A proline in a short loop between helices is the landmark of this site on a bacterial transporter, with acidic, basic and aromatic side chains on the helices around it.

Target sequence: MEESTPPAEAEPAAAAPAAPAQPRNPLHGVTLEAMLRALHAHYGWDGLAEQLPMRCFEHEPSLGSSLKFLRKTPWARAKVESLYLFLLREQRRAAR

Starting antibody Fv: VH: EVQLVQSGAEVKKPGDSLKISCKGSGYTFTGPHIGWVRQKPGKGLEWMGIIFHRTLGTRYSPSSLGQVSISVDKSISTAYLQWSSLKASDTAMYYCARGYDIENVQSTAYVLAYWGQGTLVTVSS VL: QSVLTQPPSVSAAPGQKVTISCSGSNSNLGNDLVSWYQQLPETAPKLLIYENNKRPSGIPDRFSGSKSGTSATLGITGLQTGDEADYYCGTLETLPPSVVFGTGTKVTVL

Structure prediction before any mutation:
């Protein structure tokens, strides 16, 4: 019932105020695949599952299967994006 | 069938050490991510922390950090909750609980699908 | 304590419907899925609802859940005396991950 296509709350990204929703969109030009590859490289699958506890990171994880799930699951994709933004901020702080 | 069987009730004094256990069986997917939840007399549920079976990493609630230790012995599928020095305020029912083992569920280790029967710990002076 | 607020109690006659609210914030319910747990007297909690509105096997469809924004609701229709219990919502806070439970709601069947 509720399963069939949640709006992504998406905008929620969203509604989150979706609207001028993205301050200087740091995700501009970054694909979901690129985010996931970066997160996997930094955390590994087990570490990623600890940060974002989702079945796709816990049960036989792979880039392909995880992307398939994330592309159809807006709430999960939003969490991946949030963690990626956190990683970018941490990396910038460390680089200064 | 997923089962979590906890060790028996304990009556202790302040300052005593204690280690209680939670033995799991019946898993079919990932190993036991085991979380601990306490319930003080007459109060609600309070999450204490979790241990991840693959990494043995632990995560604690702010109130539990530095107060208890969560560990696992994979060879006997048993998780532990341990105090080095009990306080009277540690009197509570302690539950172990485990994340998903429901086939095809998108839920994660933090949805507590299976619960042990509880271990009552009474700490009195 | 918890940032998830529930009414302390609700009650209704057998056969009626009750709803239990769960109020949180953007850091938990606004960004995460809700689960609900039933704790019958003198027993361990039992998972009742996961992923906002899904039921584990064995949970009858008279139990339902929904979530909108930072609020969630558990509905129980066809209330039975066996439903007298405490009910808790739960969700994940992120970064770092931790579980937050609601304050609990006692359901009384009149």
């Amino acid at each position: 019932m509720e399963e069939s296509t949640p709006p992504a709350e998406a905008e929620p990204a969203a509604a989150a105020p979706a609207a001028p929703a993205q301050p200087r969109n740091p995700l501009h030009g970054v694909t979901l695949e690129a985010m996931l590859r970066a997160l996997h490289a930094h955390y590994g699958w087990d570490g990623l599952a600890e940060q974002l506890p989702m079945r796709c990171f816990e049960h036989e994880p792979s880039l392909g299967s995880s992307l398939k799930f994330l592309r159809k699951t807006p709430w999960a994709r939003a969490k991946v994006e949030s963690l990626y933004l956190f990683l970018l901020r941490e990396q910038r702080r460390a680089a200064r | 069938e997923v089962q979590l069987v906890q060790s028996g009730a304990e009556v202790k004094k302040p300052g005593d050490s204690l280690k209680i256990s939670c033995k799991g069986s019946g898993y079919t997917f990932t190993g036991p991510h085991i979380g601990w939840v306490r319930q003080k007399p007459g109060k609600g549920l309070e999450w204490m922390g979790i241990i991840f079976h693959r990494t043995l990493g632990t995560r604690y609630s702010p109130s539990s950090l530095g107060q208890v230790s969560i560990s696992v012995d994979k060879s006997i599928s048993t998780a532990y909750l341990q105090w080095s020095s009990l306080k009277a305020s540690d009197t509570a029912m302690y539950y172990c609980a485990r994340g998903y083992d429901i086939e095809n569920v998108q839920s994660t280790a933090y949805v507590l699908a299976y619960w042990g029967q509880g271990t009552l710990v009474t700490v009195s002076s | 304590q918890s940032v998830l607020t529930q009414p302390p109690s609700v009650s209704a006659a057998p056969g009626q419907k009750v709803t239990i609210s769960c109020s949180g914030s953007n850091s938990n319910l606004g960004n995460d899925l809700v689960s609900w747990y039933q704790q019958l007297p003198e027993t361990a909690p039992k998972l009742l609802i996961y992923e906002n509105n899904k039921r584990p096997s064995g949970i009858p469809d008279r139990f339902s859940g929904s979530k909108s924004g930072t609020s969630a609701t558990l509905g129980i229709t066809g209330l039975q005396t066996g439903d007298e219990a405490d009910y808790y919502c739960g969700t994940l806070e992120t970064l770092p991950p931790s579980v937050v439970f609601g304050t609990g709601t006692k359901v009384t069947v009149l």

Every structure and binding outcome here is a computer prediction, and none has been measured. Antibody residues carry H: or L: for the heavy or light chain and are numbered sequentially along each, while target residues, such as that proline, Pro53, have no prefix. Each candidate adds swaps to the incumbent, the best design so far.

Q: What does H:G57S/H:I102D do to the starting design?

A: H:Gly57 in CDR-H2 only grazes Glu50, as H:Ile102 in CDR-H3 does Arg55. The calculation favors the pair, and this candidate becomes the incumbent. H:Ser57 hydrogen-bonds to Glu50, H:Asp102 still only brushes Arg55, and a shift in pose brings H:Thr108 against Arg55. The new hydroxyl may help, as may an acid near arginine, but their effects cannot be separated.

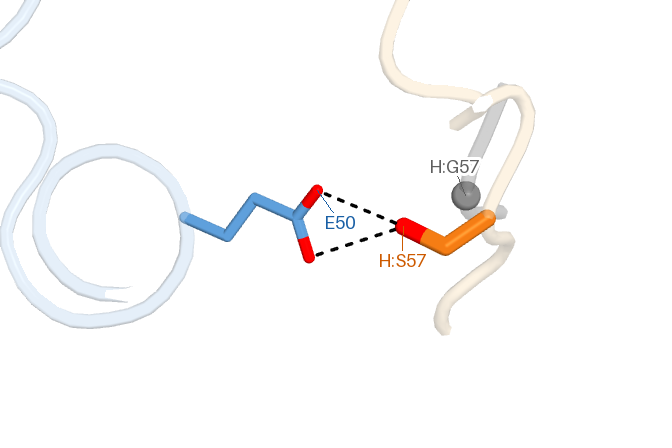
H:G57S beside Glu50, with the old side chain gray, the new one orange and target residues blue. These views use one predicted model apiece and draw its polar contacts as dashes; the text counts only contacts that most of the models share.

Q: How does H:T108H fare?

A: H:Thr108 in CDR-H3 rests against Arg55 and Glu58 and hydrogen-bonds to the latter. The modelled interface deteriorates, so threonine stays. Histidine makes only glancing contact with Pro53, Arg55 and Glu58, suggesting that its ring cannot settle where a compact, branched side chain fits.

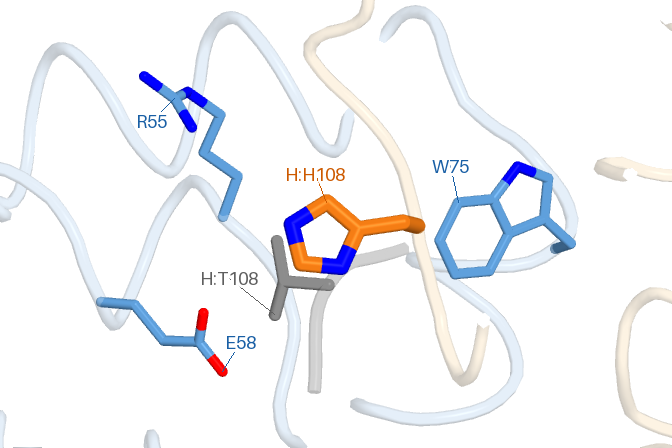
H:T108H near Arg55, Glu58 and Trp75, with the old binder overlaid on the new pose.

Q: What about H:Y110K/L:P97H?

A: H:Tyr110 in CDR-H3 lies against Pro53, and L:Pro97 in CDR-L3 against Gln51. Together the swaps are predicted to destabilize the complex, and both are dropped. In a shifted pose, L:His97 keeps the Gln51 contact and hydrogen-bonds to its backbone, and L:Thr94 bonds to Lys79, but H:Lys110 scarcely reaches Pro53. Aromatic rings pack well on proline, so losing tyrosine may outweigh the added bonds, though either swap could be responsible.

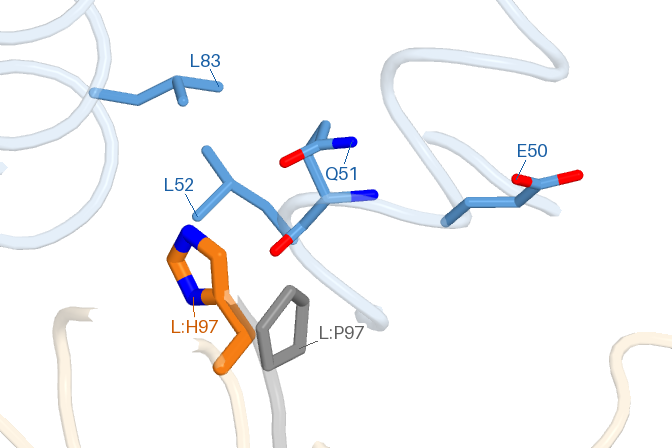
L:P97H with Glu50, Gln51, Leu52 and Leu83.

Q: What follows from H:Q106D?

A: H:Gln106 in CDR-H3 touches Phe69 and Trp75 and shares a backbone-to-backbone hydrogen bond with Arg55. The prediction hardly moves, and the incumbent stands. Aspartate gives up Trp75 but retains Phe69 and the backbone bond, which may be enough.

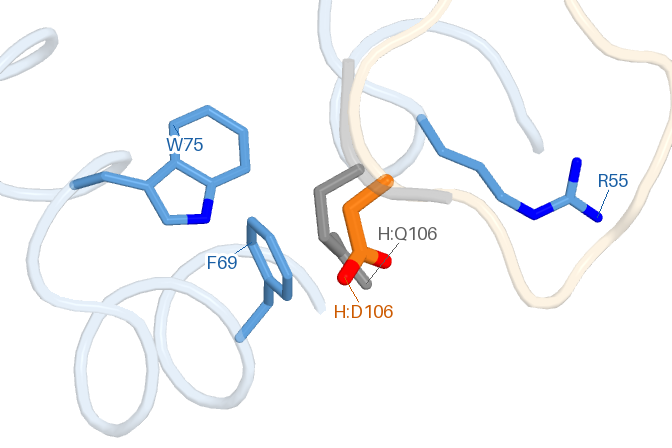
H:Q106D among Arg55, Phe69 and Trp75, with the old binder overlaid on the new pose.

Q: And L:D32V?

A: L:Asp32 in CDR-L1 forms a salt bridge with Lys79. The calculation disfavors the swap, so aspartate remains. Valine finds no lasting contact with the target, and the lost charge pair is the likely cost.

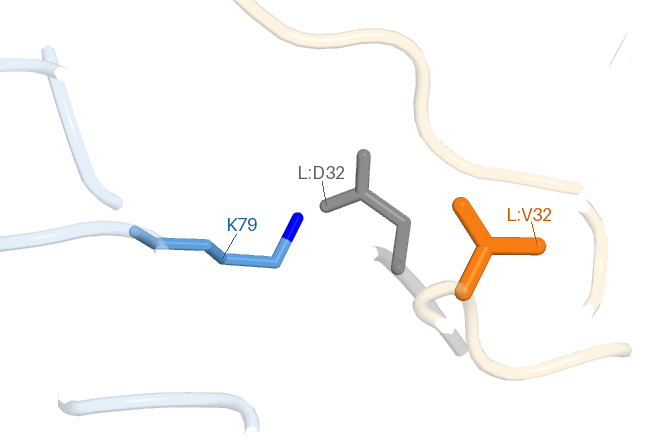
L:D32V beside Lys79.

Q: What happens with H:D102L/H:Q106N?

A: H:Asp102 lightly touches Arg55, while H:Gln106 has its backbone bond to Arg55 and its contacts with Phe69 and Trp75. The modelled interface deteriorates, and neither swap is kept. H:Leu102 has no stable partner, and H:Asn106 lies against Arg55, bonding to its backbone but leaving both aromatic rings.

The pose moves too, parting H:Thr108 from Arg55 and L:Leu33 from Trp75, while H:Tyr110 bonds to the Glu50 backbone and the L:Asn31 backbone to Lys79. Lost packing may explain the result, but it cannot be assigned to one swap.

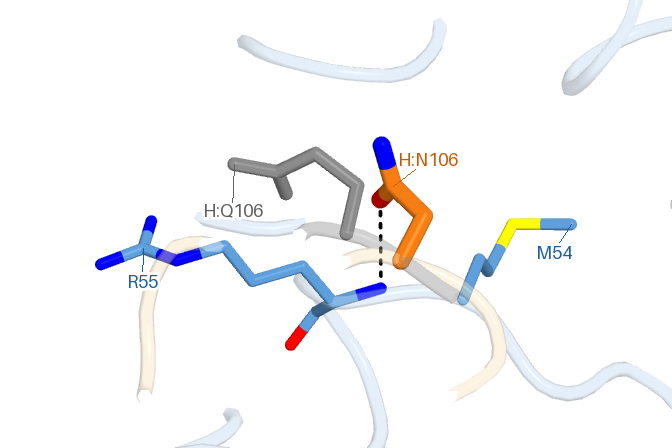
H:Q106N near Met54 and Arg55, with the old binder overlaid on the new pose.

Q: How does H:T108V/H:A113G compare?

A: H:Thr108 contacts Arg55 and hydrogen-bonds to Glu58, whereas H:Ala113, also in CDR-H3, makes no consistent target contact. This combination is predicted to stabilize the complex and takes over as incumbent. H:Val108 nestles against Met54, Arg55 and Glu58 and forms a backbone-to-backbone bond with Pro53, and H:Tyr110 bonds to the Glu50 backbone.

Valine preserves threonine's shape, and the loop appears to seat more closely. H:Gly113 stays clear of the target but could help by letting the loop adjust, so the credit belongs to the pair.

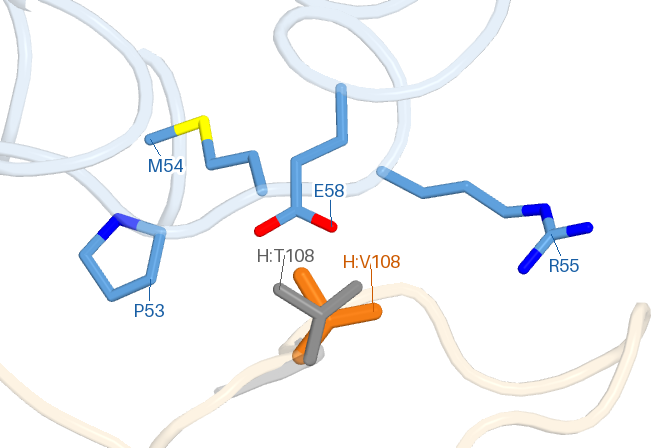
H:T108V with Pro53, Met54, Arg55 and Glu58.

Q: What is the effect of H:S107L?

A: H:Ser107 in CDR-H3 just skims Pro53 and Trp75. The modelled interface improves, and leucine joins the incumbent. It presses against both rings, probably covering nonpolar surface that serine is too small and polar to use. H:Val108 now packs against Pro53 and H:Asp101 bonds to His59, although H:Tyr110 loses its Glu50 bond and L:Asp32 its close packing with Lys79.

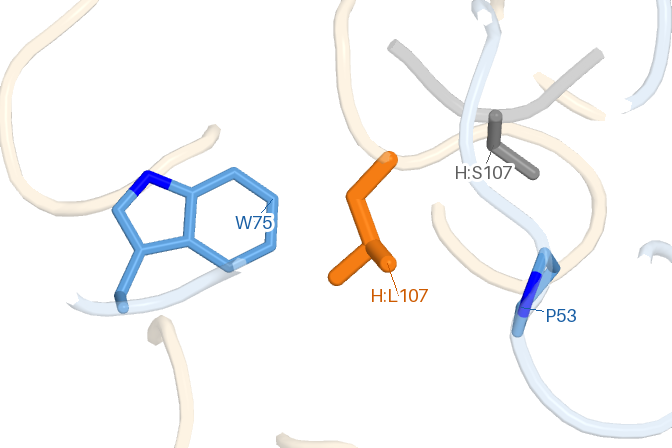
H:S107L with Pro53 and Trp75.

Q: Where does H:V108T/L:T94G lead?

A: H:Val108 touches Pro53, Arg55 and Glu58 and has the backbone bond to Pro53, while L:Thr94 in CDR-L3 grazes Lys79. The calculation finds little difference, so the incumbent is unchanged. H:Thr108 keeps the backbone bond and adds hydrogen bonds to the Pro53 backbone and Glu58, and L:Gly94 loses touch with the target.

Elsewhere, H:His33 lets go of Glu58, H:Thr55 of Asp46 and H:Asp101 of His59. Gains and losses may cancel, and either small branched residue seems workable at H:108.

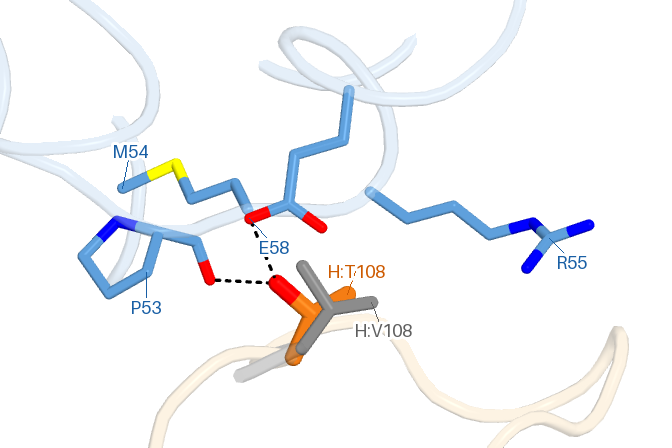
H:V108T with Pro53, Met54, Arg55 and Glu58.

Q: What comes of H:D102I/H:L107I?

A: The backbone of H:Asp102 now hydrogen-bonds to Arg55, and H:Leu107 spans Pro53 and Trp75. The pair is disfavored by the calculation and set aside. H:Ile102 preserves the backbone bond, but H:Ile107 holds only Trp75, and H:Val108 no longer packs against Pro53. Isoleucine's branching near the backbone may fit poorly at H:107, though removing the charge at H:102 could also contribute.

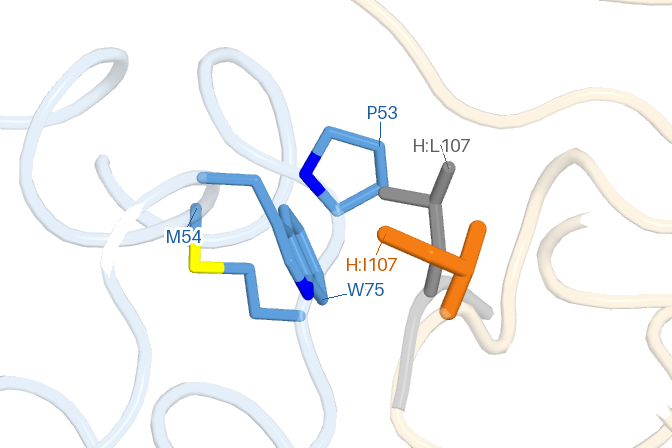
H:L107I near Pro53, Met54 and Trp75.

Q: How about H:L107F?

A: Here the leucine against Pro53 and Trp75 is changed alone. The swap is predicted to destabilize the complex, and leucine is retained. Phenylalanine touches Pro53 and Lys79 but misses Trp75, and H:Val108 again loses its Pro53 packing. Shape seems to matter as well as hydrophobicity, since only leucine, of the four residues tried, packs against both rings.

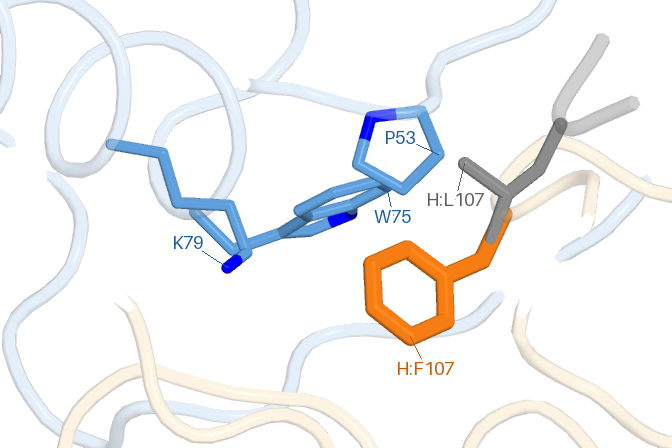
H:L107F with Pro53, Trp75 and Lys79.

Q: What does H:D101E bring?

A: H:Asp101 in CDR-H3 has a salt bridge to Arg55 and a hydrogen bond to His59. Predicted binding stays about level, and the incumbent keeps aspartate. The longer glutamate holds neither partner, and the H:Asp102 backbone bond to Arg55 disappears too. The contacts do not explain why this costs so little.

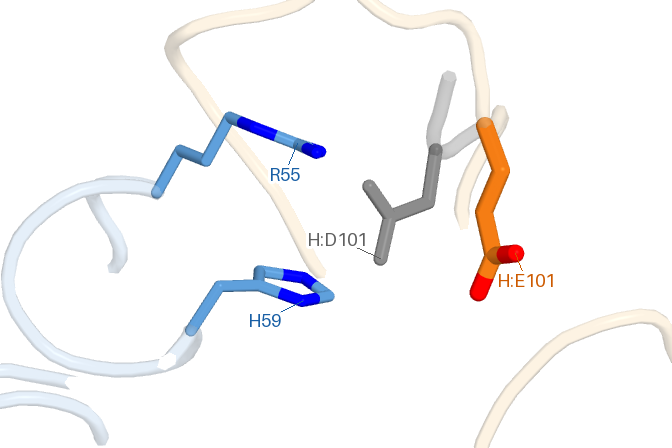
H:D101E near Arg55 and His59.

Q: How does L:L95P turn out?

A: L:Leu95 in CDR-L3 leans on Leu83 and Phe86. The calculation favors the swap, making this candidate the incumbent. Proline keeps both contacts and adds Ser82, while L:Asn31 comes to rest against Ala78. Its ring may stiffen the loop, which already has prolines at L:96 and L:97, in a shape that suits this helix.

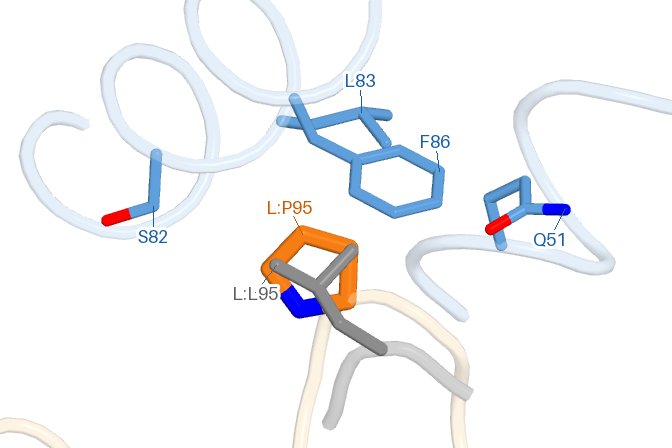
L:L95P with Gln51, Ser82, Leu83 and Phe86.

Q: What results from H:S57T?

A: H:Ser57 in CDR-H2 hydrogen-bonds to Glu50. The modelled interface is essentially as good as before, and serine stays. Threonine has a hydroxyl too, yet only brushes Glu50. The serine bond therefore seems dispensable, perhaps because H:Thr55 also engages that glutamate.

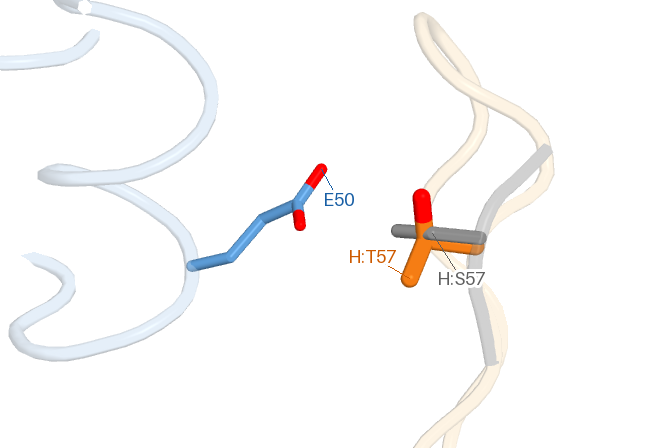
H:S57T beside Glu50.

Q: What does H:R54K do?

A: H:Arg54 in CDR-H2 forms a salt bridge with Asp46. The calculation shows no clear preference, so arginine remains. Lysine makes the same bridge, suggesting that either long, positive side chain serves.

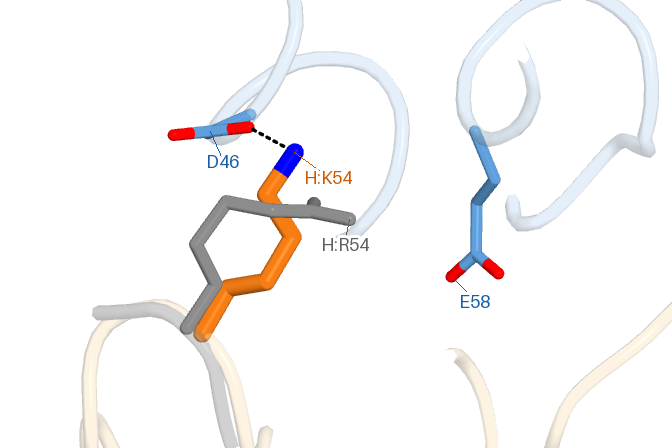
H:R54K with Asp46 and Glu58.

The best design overall carries H:G57S/H:I102D/H:S107L/H:T108V/H:A113G/L:L95P. The calculation favors it over the start by a large margin and is confident in its modelled interface.

Final sequence: VH: EVQLVQSGAEVKKPGDSLKISCKGSGYTFTGPHIGWVRQKPGKGLEWMGIIFHRTLSTRYSPSSLGQVSISVDKSISTAYLQWSSLKASDTAMYYCARGYDDENVQLVAYVLGYWGQGTLVTVSS VL: QSVLTQPPSVSAAPGQKVTISCSGSNSNLGNDLVSWYQQLPETAPKLLIYENNKRPSGIPDRFSGSKSGTSATLGITGLQTGDEADYYCGTLETPPPSVVFGTGTKVTVL

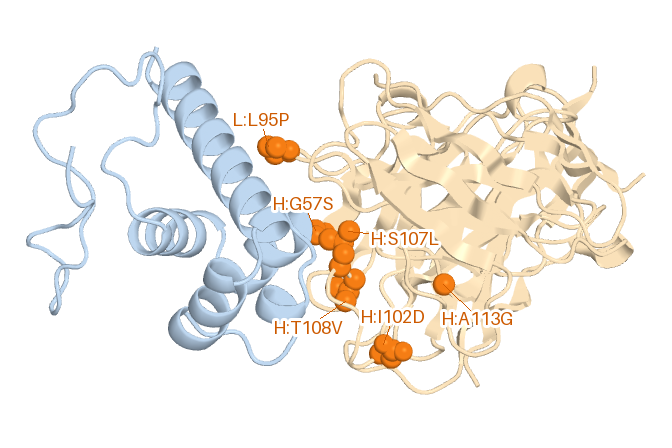
The whole final complex, with the target pale blue, the binder pale orange and side chains that differ from the start as orange spheres.

The predictions favor a binder that fits CDR-H3 closely around Pro53 and Arg55. That means leucine at H:107, a small branched valine or threonine at H:108, and probably the aromatic H:Tyr110 against Pro53. Backbone hydrogen bonds join H:Gln106 to Arg55 and H:Val108 to Pro53, while H:Gln106 also covers Phe69 and Trp75. Aspartate at H:102 accompanies the better designs but is never tested alone.

In the light chain, the calculation favors the acidic L:Asp32 opposite Lys79 and proline at L:95 against Ser82, Leu83 and Phe86. CDR-H2 meets the acidic Asp46 and Glu50 with a positive charge at H:54 and hydroxyls at H:55 and H:57. Conservative swaps at H:54, H:57 and H:101 make little predicted difference.

The predictions argue against bulky rings at H:107 or H:108, a small polar serine at H:107, and trading the charge at L:32 for valine. They also caution against combinations that give up packing on Pro53 or the nearby aromatic rings, even when new hydrogen bonds appear.